Side-chain swaps in an antibody Fv directed at a Sphingomonas RelE/ParE family toxin

The target was a RelE/ParE family toxin from a type II toxin-antitoxin system of Sphingomonas.

Target sequence: MKLAWSASAKADLGRLHYFLARHDVDTADATLDSLIATPEKLLDFPRRGSKLNEFEPREVREFRVDLYVIRYELAANAIRILRIFHAREGRF

Starting Fv, with the heavy chain (HC) and light chain (LC) each numbered sequentially: VH: EVQLQQSGAELVRAGSSVKMSCKASGYTFTDYAMNWVKQRPGQGLEWIGYIDLKDGDTKYNEKFKGKTTLTVDKSSSTAYMQLRSLTSEDSAVYFCARSRTLSTYSRMSYWGQGTTLTVSS VL: DISMTQGTSSLSARLGDRVTISCRASQDIYNTLNWYQQKPDGTVSLLIYYAFLLFSGVPSRFSGSGSGTDYSLTISTLEQEDIATYFCQQSYGQQVTFGGGTKLEIK

Predicted starting complex, target first:
Amino acid sequence: MKLAWSASAKADLGRLHYFLARHDVDTADATLDSLIATPEKLLDFPRRGSKLNEFEPREVREFRVDLYVIRYELAANAIRILRIFHAREGRF
Amino acid sequence: EVQLQQSGAELVRAGSSVKMSCKASGYTFTDYAMNWVKQRPGQGLEWIGYIDLKDGDTKYNEKFKGKTTLTVDKSSSTAYMQLRSLTSEDSAVYFCARSRTLSTYSRMSYWGQGTTLTVSS
Amino acid sequence: DISMTQGTSSLSARLGDRVTISCRASQDIYNTLNWYQQKPDGTVSLLIYYAFLLFSGVPSRFSGSGSGTDYSLTISTLEQEDIATYFCQQSYGQQVTFGGGTKLEIK
Repeated sequence: MKLAWSASAKADLGRLHYFLARHDVDTADATLDSLIATPEKLLDFPRRGSKLNEFEPREVREFRVDLYVIRYELAANAIRILRIFHAREGRF
Repeated sequence: EVQLQQSGAELVRAGSSVKMSCKASGYTFTDYAMNWVKQRPGQGLEWIGYIDLKDGDTKYNEKFKGKTTLTVDKSSSTAYMQLRSLTSEDSAVYFCARSRTLSTYSRMSYWGQGTTLTVSS
Repeated sequence: DISMTQGTSSLSARLGDRVTISCRASQDIYNTLNWYQQKPDGTVSLLIYYAFLLFSGVPSRFSGSGSGTDYSLTISTLEQEDIATYFCQQSYGQQVTFGGGTKLEIK
């Protein structure tokens, strides 16, 4: 099973790092390490995240890491990271 | 601001030992590792090993096992590298470089200025 | 051990050129690739980590790309201060390894 990062997800990581680093670079680095590491856990348990029914027939799921949400699509032989955002951005 | 200040240049005889230091400032010492990197004149970078700055746990490049000992003094925020049984092949610049963690995602975000070691016959 | 190959050891380019430096791993490293710059005075600094993330303070003319075994560093518009040697480095394996370096010069 392969892991792929969309252009939007790469941009999301850069945006989140920039925002956090303005306040505390060490916290920003730790947060990015956690967000980069989480998709490898999903390769072991692809359906661990909660399914989003509004994307059907695409199997799109969300997995929460601390205050952040990773939105991903599960395909036959791949997980595609679609978006990464702060939980408040997604709810409001 | 994070800074890594390395000890001064060393001129030593073949067969002896040398111990060089890397002092960290900025006091973000926990949850970090100190890497050591060798660069011979006109050549590339070669990883020597790391030491976990919290508990002193070490990992070495297989090529440097037996040659190198890495230690840390937490009270002074200083990492040390000792090289023994020196030969002309040990003449190089040695860098310390701090990474946040030692994992597949680690990167050496801050580097010292380097210590030049010259081994004479 | 995972070996890293930079196929070009020296590269000459003009100011304003787009420059691309290649790095190949002996196996998949899943984007666990960092790029470093060594200035002529010996100073080493991190440019890019995780293949594509720009480290804090690094100019936006630098970018990283690639996946699997093949990775690239691009300087969109070469400036005088970019004269340096560039190293890729992987952290996926148990042993950290660097590429051989690519020395960039102004022609």

All structures and effects on binding described here came from computation, and none was measured experimentally.

(1) The swap HC Arg107→Leu, in CDR-H3, was predicted to destabilize the complex. The arginine had formed salt bridges with Asp29 and Asp33, which lie one turn apart on a target helix, whereas the leucine variant could not be placed with confidence. Leucine has no charge to offer these carboxylates, so the loss of ion pairing was the likely cause. The starting design remained the incumbent.

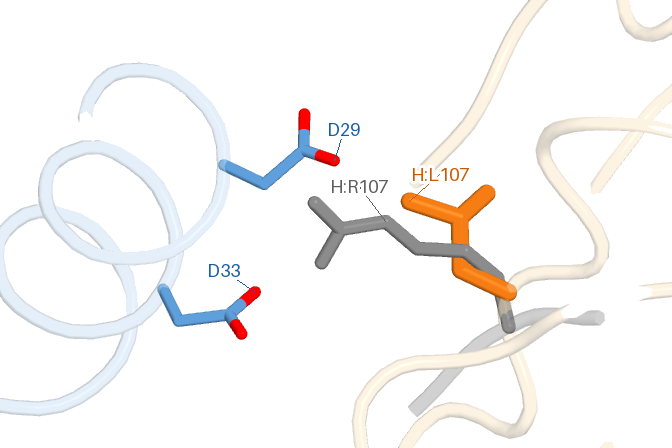
HC Arg107→Leu beside target Asp29 and Asp33, with the old side chain in gray, the new one in orange and target residues in blue. These views use one predicted model apiece and draw its polar contacts as dashes; only those that persist from model to model count as bonds in the text.

(2) HC Tyr110→Phe, also in CDR-H3, left computed binding essentially unchanged. The tyrosine had only grazed target Val25, and the phenylalanine made no persistent contact. The hydroxyl apparently contributed little at this peripheral position, and the swap was not adopted.

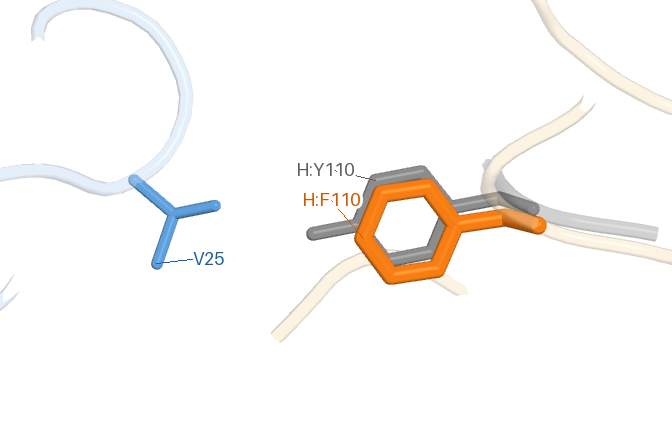
HC Tyr110→Phe, shown with target Val25.

(3) With LC Phe52→Gln in CDR-L2, predicted affinity decreased. The phenyl ring had rested against target Trp5, Lys10 and Leu13, where a strand meets a helix, and the glutamine variant gave no reliable pose. An indole, a leucine and the aliphatic stem of a lysine offer a largely nonpolar surface, for which a flexible amide was probably a poor partner. Phenylalanine was retained.

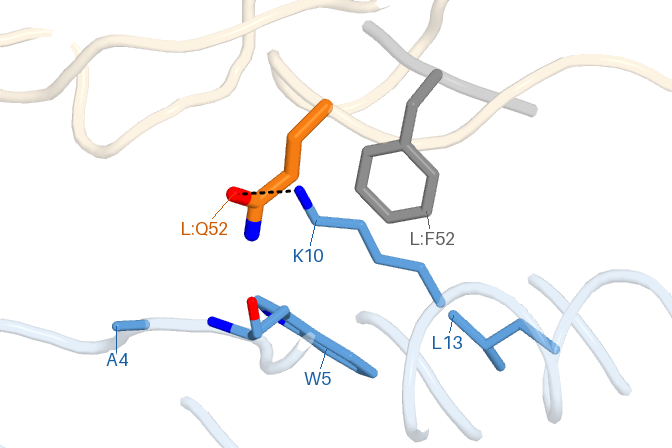
LC Phe52→Gln, shown with target Ala4, Trp5, Lys10 and Leu13.

(4) LC Thr32→Tyr, in CDR-L1, was predicted to stabilize the complex. Threonine had made no lasting contact with the target, but tyrosine packed against target Glu40 and formed a hydrogen bond to it. The longer side chain seemed to carry a donor across a gap that threonine could not span. Elsewhere, HC Arg98 gained a salt bridge with target Asp26 and HC Tyr105 lost its packing against target Ile36 and Ala37, so part of the effect may have been indirect. This variant became the incumbent.

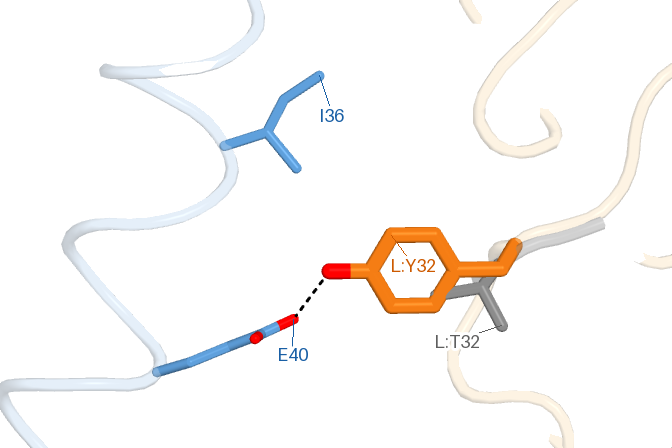
LC Thr32→Tyr, shown with target Ile36 and Glu40.

(5) Computed binding went down sharply with HC Arg107→Asn. Where arginine had paired with target Asp29 and Asp33, asparagine yielded no trustworthy arrangement of the complex. It can donate hydrogen bonds, but it is short and neutral. Together with the leucine of step 1, this suggested that the two aspartates called for positive charge and reach, and that polarity alone was insufficient. Arginine was kept.

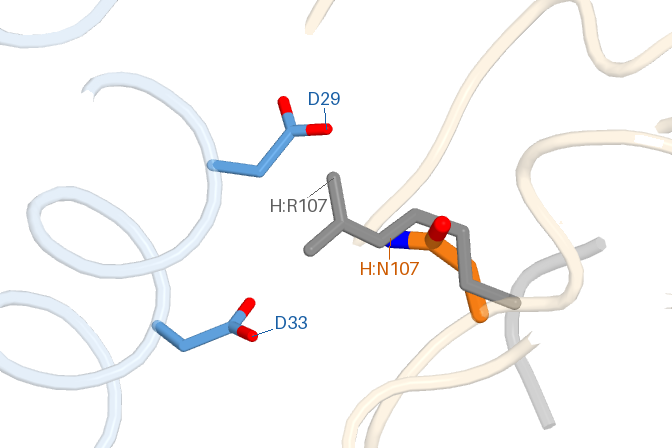
HC Arg107→Asn, shown with target Asp29 and Asp33.

(6) The CDR-L2 variant LC Tyr50→Gly was predicted to bind far worse. In the incumbent, this tyrosine lay against target Trp5 and Ile36 and was hydrogen-bonded to the tryptophan. With glycine, the binding geometry became uncertain. Deleting the side chain presumably uncovered a hydrophobic patch on the target and may also have loosened the loop. The swap was discarded.

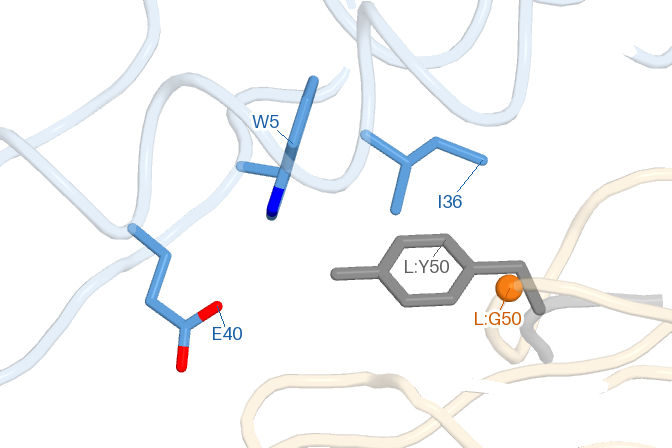
LC Tyr50→Gly, shown with target Trp5, Ile36 and Glu40.

(7) Two CDR-H3 swaps, HC Leu102→Gly and HC Ser109→Thr, were made together, and predicted affinity increased. Neither leucine nor glycine at HC position 102 engaged the target consistently. The new threonine brushed target Asp29, whereas the serine had had no steady partner, and HC Tyr105 recovered its packing against target Ala37. These small changes did not clearly explain the gain, although glycine and a β-branched residue could each have altered the loop's shape. Neither swap could be credited alone, and both were carried forward.

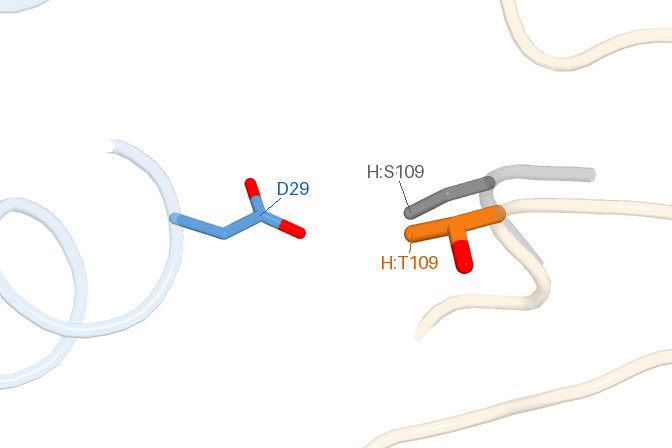
HC Ser109→Thr, shown with target Asp29.

(8) LC Phe52→Trp was expected to hurt binding severely. Phenylalanine had fitted against target Trp5, Lys10 and Leu13, but no dependable pose emerged for tryptophan. Since aromatic character was preserved, the bulk or shape of the indole was the probable difficulty. Read alongside step 3, the result pointed to a site suited to a nonpolar ring of modest size. The incumbent was unchanged.

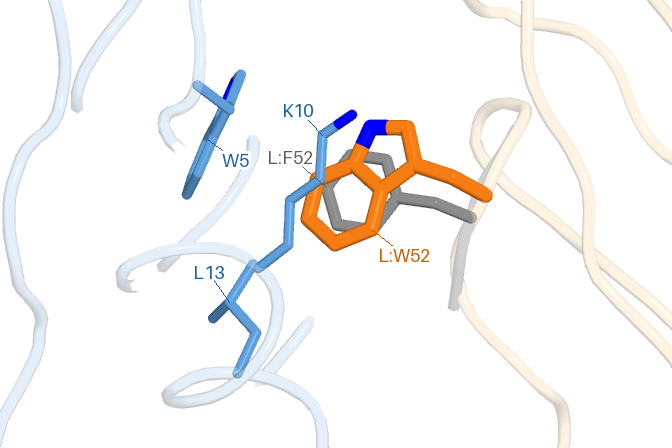
LC Phe52→Trp, shown with target Trp5, Lys10 and Leu13.

(9) With LC Phe55→Tyr in CDR-L2, computed binding went up substantially. Phenylalanine had packed against target Val25, while tyrosine lay against target His17 and Asp29 and formed a hydrogen bond to the aspartate. The added hydroxyl plausibly anchored the ring in a new position by giving the carboxylate a donor. Other contacts shifted as well: LC Tyr32 gained packing against target Ile36, and LC Tyr49 against target Leu32. Meanwhile, the backbone hydrogen bond from LC Leu54 to target His17 disappeared, as did the contacts of LC Ser56 with target Val25 and of HC Tyr105 with target Ala37. The gains apparently outweighed these losses, and the variant became the incumbent.

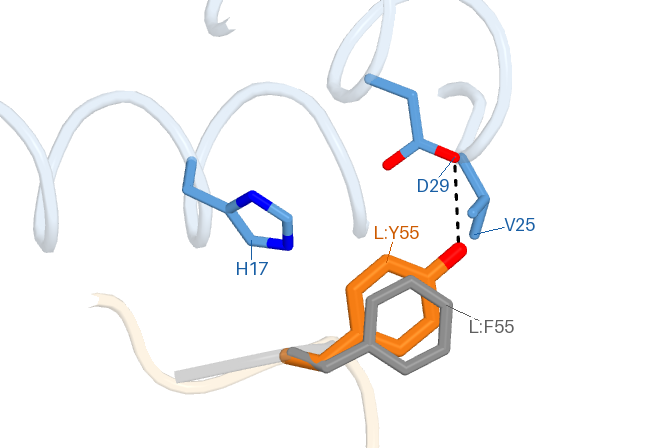
LC Phe55→Tyr, shown with target His17, Val25 and Asp29.

(10) LC Tyr32→Met was predicted to destabilize the complex markedly. By this step the tyrosine packed against both Ile36 and Glu40 of the target and still held its hydrogen bond to the glutamate. The methionine variant could not be positioned reliably. Methionine offers length and hydrophobicity but neither a ring nor a donor, while the original threonine offered a hydroxyl with little reach. Tyrosine probably suited the site because it combined these properties, and it stayed.

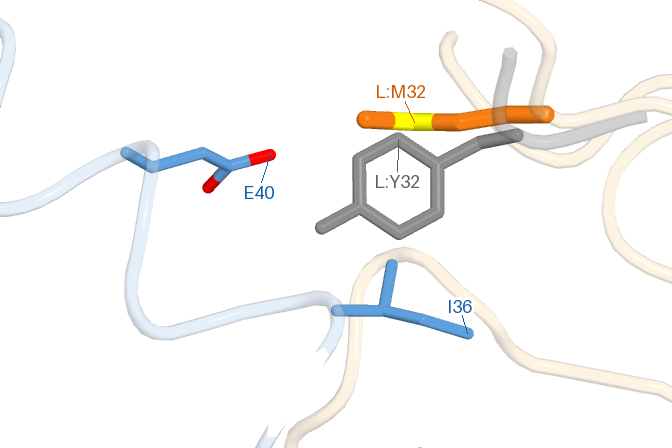
LC Tyr32→Met, shown with target Ile36 and Glu40.

(11) Predicted affinity decreased with HC Arg100→Ser in CDR-H3. In the incumbent, the arginine ran along target Asp29 and Ala30 and formed a salt bridge with target Asp33, which serine scarcely reached. LC Tyr49 also lost its hydrogen bond to target His17 and its packing against target Leu32. Because the swap removed charge and contact surface together, either could have accounted for the decline. It was not kept.

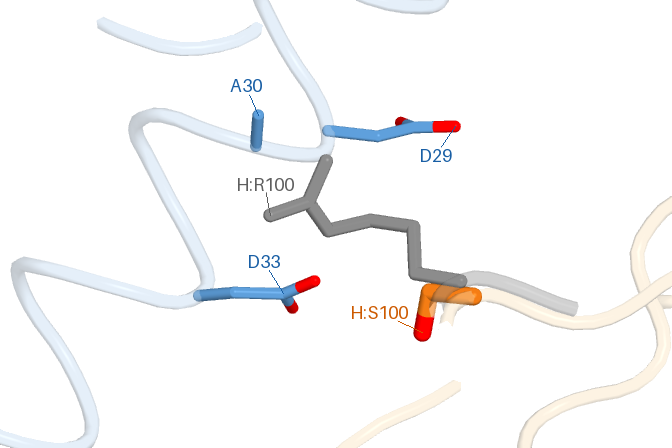
HC Arg100→Ser, shown with target Asp29, Ala30 and Asp33.

(12) At the same position, HC Arg100→Leu gave a design predicted to bind worse than the incumbent. Leucine was large enough to pack against target Asp29 and Asp33, but it lacked the arginine's salt bridge and its contact with target Ala30. As both a small polar residue and a larger nonpolar one had fallen short, positive charge appeared to matter on this acidic face. Arginine remained in place.

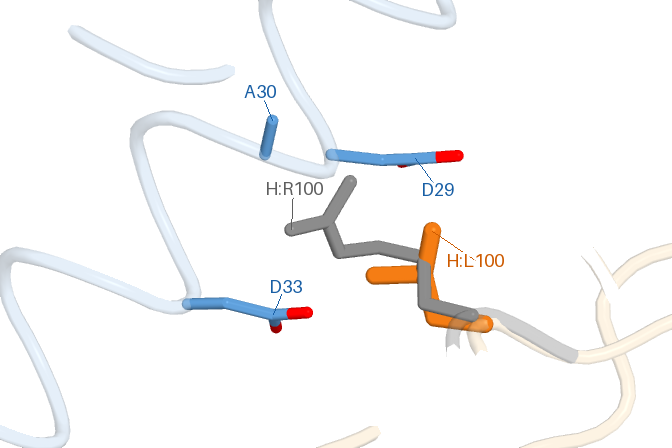
HC Arg100→Leu, shown with target Asp29, Ala30 and Asp33.

(13) LC Tyr55→Lys sent computed binding steeply down. The tyrosine's packing against target His17 and Asp29 and its hydrogen bond to the latter were lost, and lysine found no stable contact in return. LC Tyr49 also lost both its packing and its hydrogen bond with target His17. A nearby aspartate was thus not enough to make a cation useful. The position seemed to depend on a ring, which both phenylalanine and tyrosine had supplied, and tyrosine was retained.

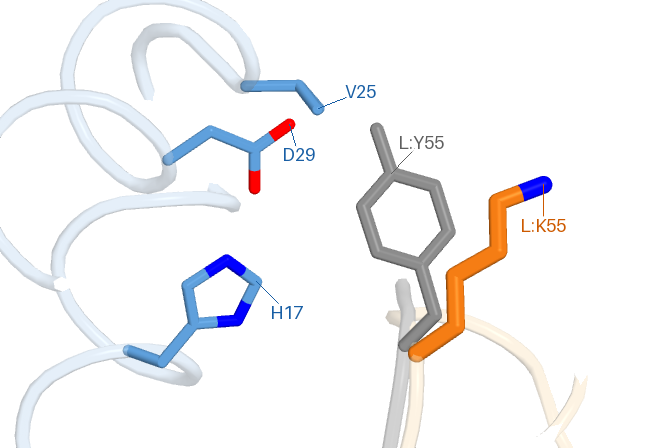
LC Tyr55→Lys, shown with target His17, Val25 and Asp29.

(14) The combination of HC Tyr32→Phe in CDR-H1 and LC Tyr50→Asp in CDR-L2 was expected to hurt binding greatly. HC Tyr32 had been hydrogen-bonded to target Asp26, and LC Tyr50 had covered target Trp5 and Ile36 while hydrogen-bonding to the tryptophan. Neither replacement could be located with confidence. The first swap removed a donor, and the second exchanged a ring for a carboxylate near a hydrophobic patch and target Glu40. Either could have been costly, but this step did not separate them, and both were dropped.

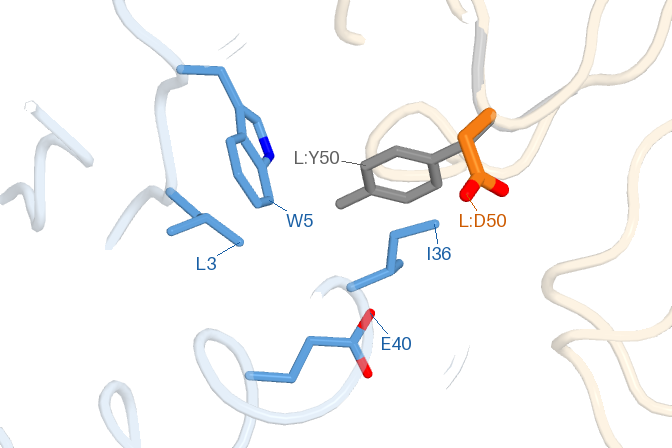
LC Tyr50→Asp, with the variant superimposed on the earlier design's pose beside target Leu3, Trp5, Ile36 and Glu40.

(15) The framework variant LC Tyr49→Phe was predicted to bind better. Tyrosine had packed against target His17 and Leu32 and formed a hydrogen bond to the histidine. Phenylalanine kept only the packing against the histidine, and LC Leu53 lost contact with target Ile36. The contacts therefore did not explain the improvement. One possibility was that burying the hydroxyl had cost more in desolvation than its hydrogen bond returned. The variant became the incumbent.

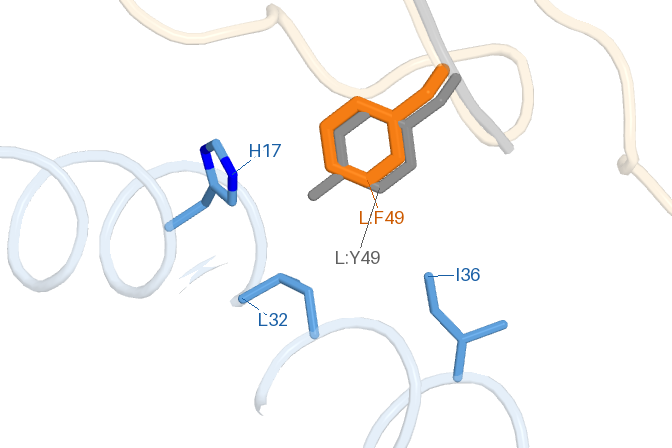
LC Tyr49→Phe, shown with target His17, Leu32 and Ile36.

(16) LC Tyr50→Ser produced a large decrease in predicted affinity. Serine made only glancing contact with target Ile36 and reproduced neither the tyrosine's packing against target Trp5 nor its hydrogen bond. LC Phe52 also lost contact with that tryptophan, and a new hydrogen bond from HC Arg107 to the backbone of target Asp29 did not compensate. In agreement with step 6, the large ring appeared important, and a hydroxyl on a short side chain was no substitute. The swap was rejected.

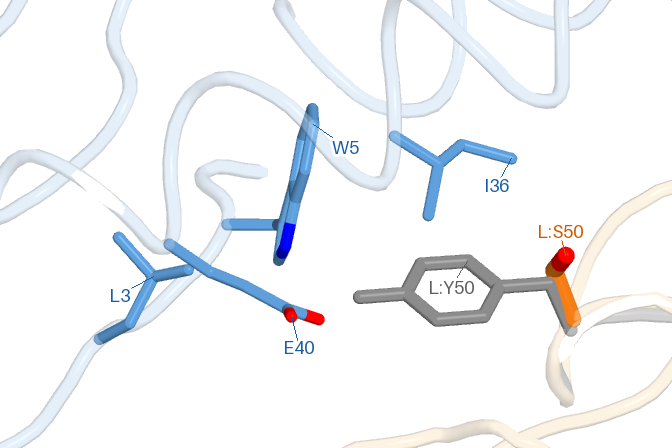
LC Tyr50→Ser, shown with target Leu3, Trp5, Ile36 and Glu40.

The best design overall was the incumbent from step 15, which carried HC Leu102→Gly, HC Ser109→Thr, LC Thr32→Tyr, LC Tyr49→Phe and LC Phe55→Tyr. It was predicted to bind far better than the starting Fv, and its interface was modelled with confidence.

Final sequence: VH: EVQLQQSGAELVRAGSSVKMSCKASGYTFTDYAMNWVKQRPGQGLEWIGYIDLKDGDTKYNEKFKGKTTLTVDKSSSTAYMQLRSLTSEDSAVYFCARSRTGSTYSRMTYWGQGTTLTVSS VL: DISMTQGTSSLSARLGDRVTISCRASQDIYNYLNWYQQKPDGTVSLLIFYAFLLYSGVPSRFSGSGSGTDYSLTISTLEQEDIATYFCQQSYGQQVTFGGGTKLEIK

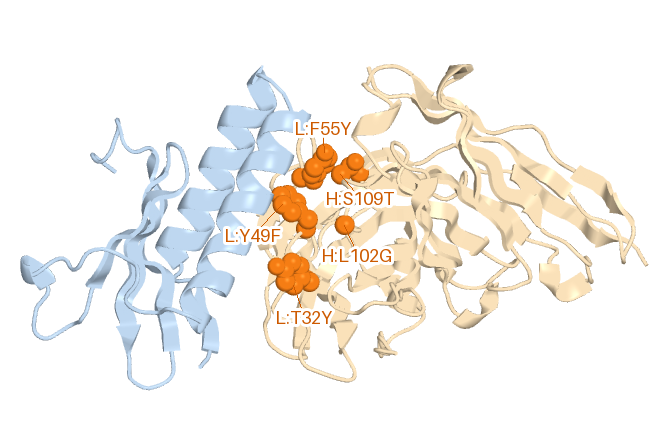
The whole final complex, with the target in pale blue, the binder in pale orange and side chains that differ from the start as orange spheres.

Taken together, the predictions favored a binder that met the target's acidic helical face with long cationic side chains. In the final model, HC Arg100 and HC Arg107 both paired with target Asp33, and every neutral replacement tried at either position lowered computed binding. Target Asp26 was held by a salt bridge from HC Arg98 and a hydrogen bond from HC Tyr32, although neither residue was tested alone.

Across the rest of the site, the predictions favored aromatic rings. The patch around target Trp5, Leu13 and Ile36 was best served by tyrosine at LC position 50 and phenylalanine at LC position 52, with LC Leu53 packed alongside. Tyrosine was preferred at LC positions 32 and 55, where it could both pack and donate a hydrogen bond, to target Glu40 and Asp29 respectively. At LC position 49, against target His17, the ring did better without a hydroxyl. HC Gly102 and HC Thr109 were supported only as a pair.

The swaps to avoid, on these predictions, were those that neutralized HC Arg100 or HC Arg107, removed the ring at LC position 32, 50, 52 or 55, or enlarged LC Phe52 to tryptophan.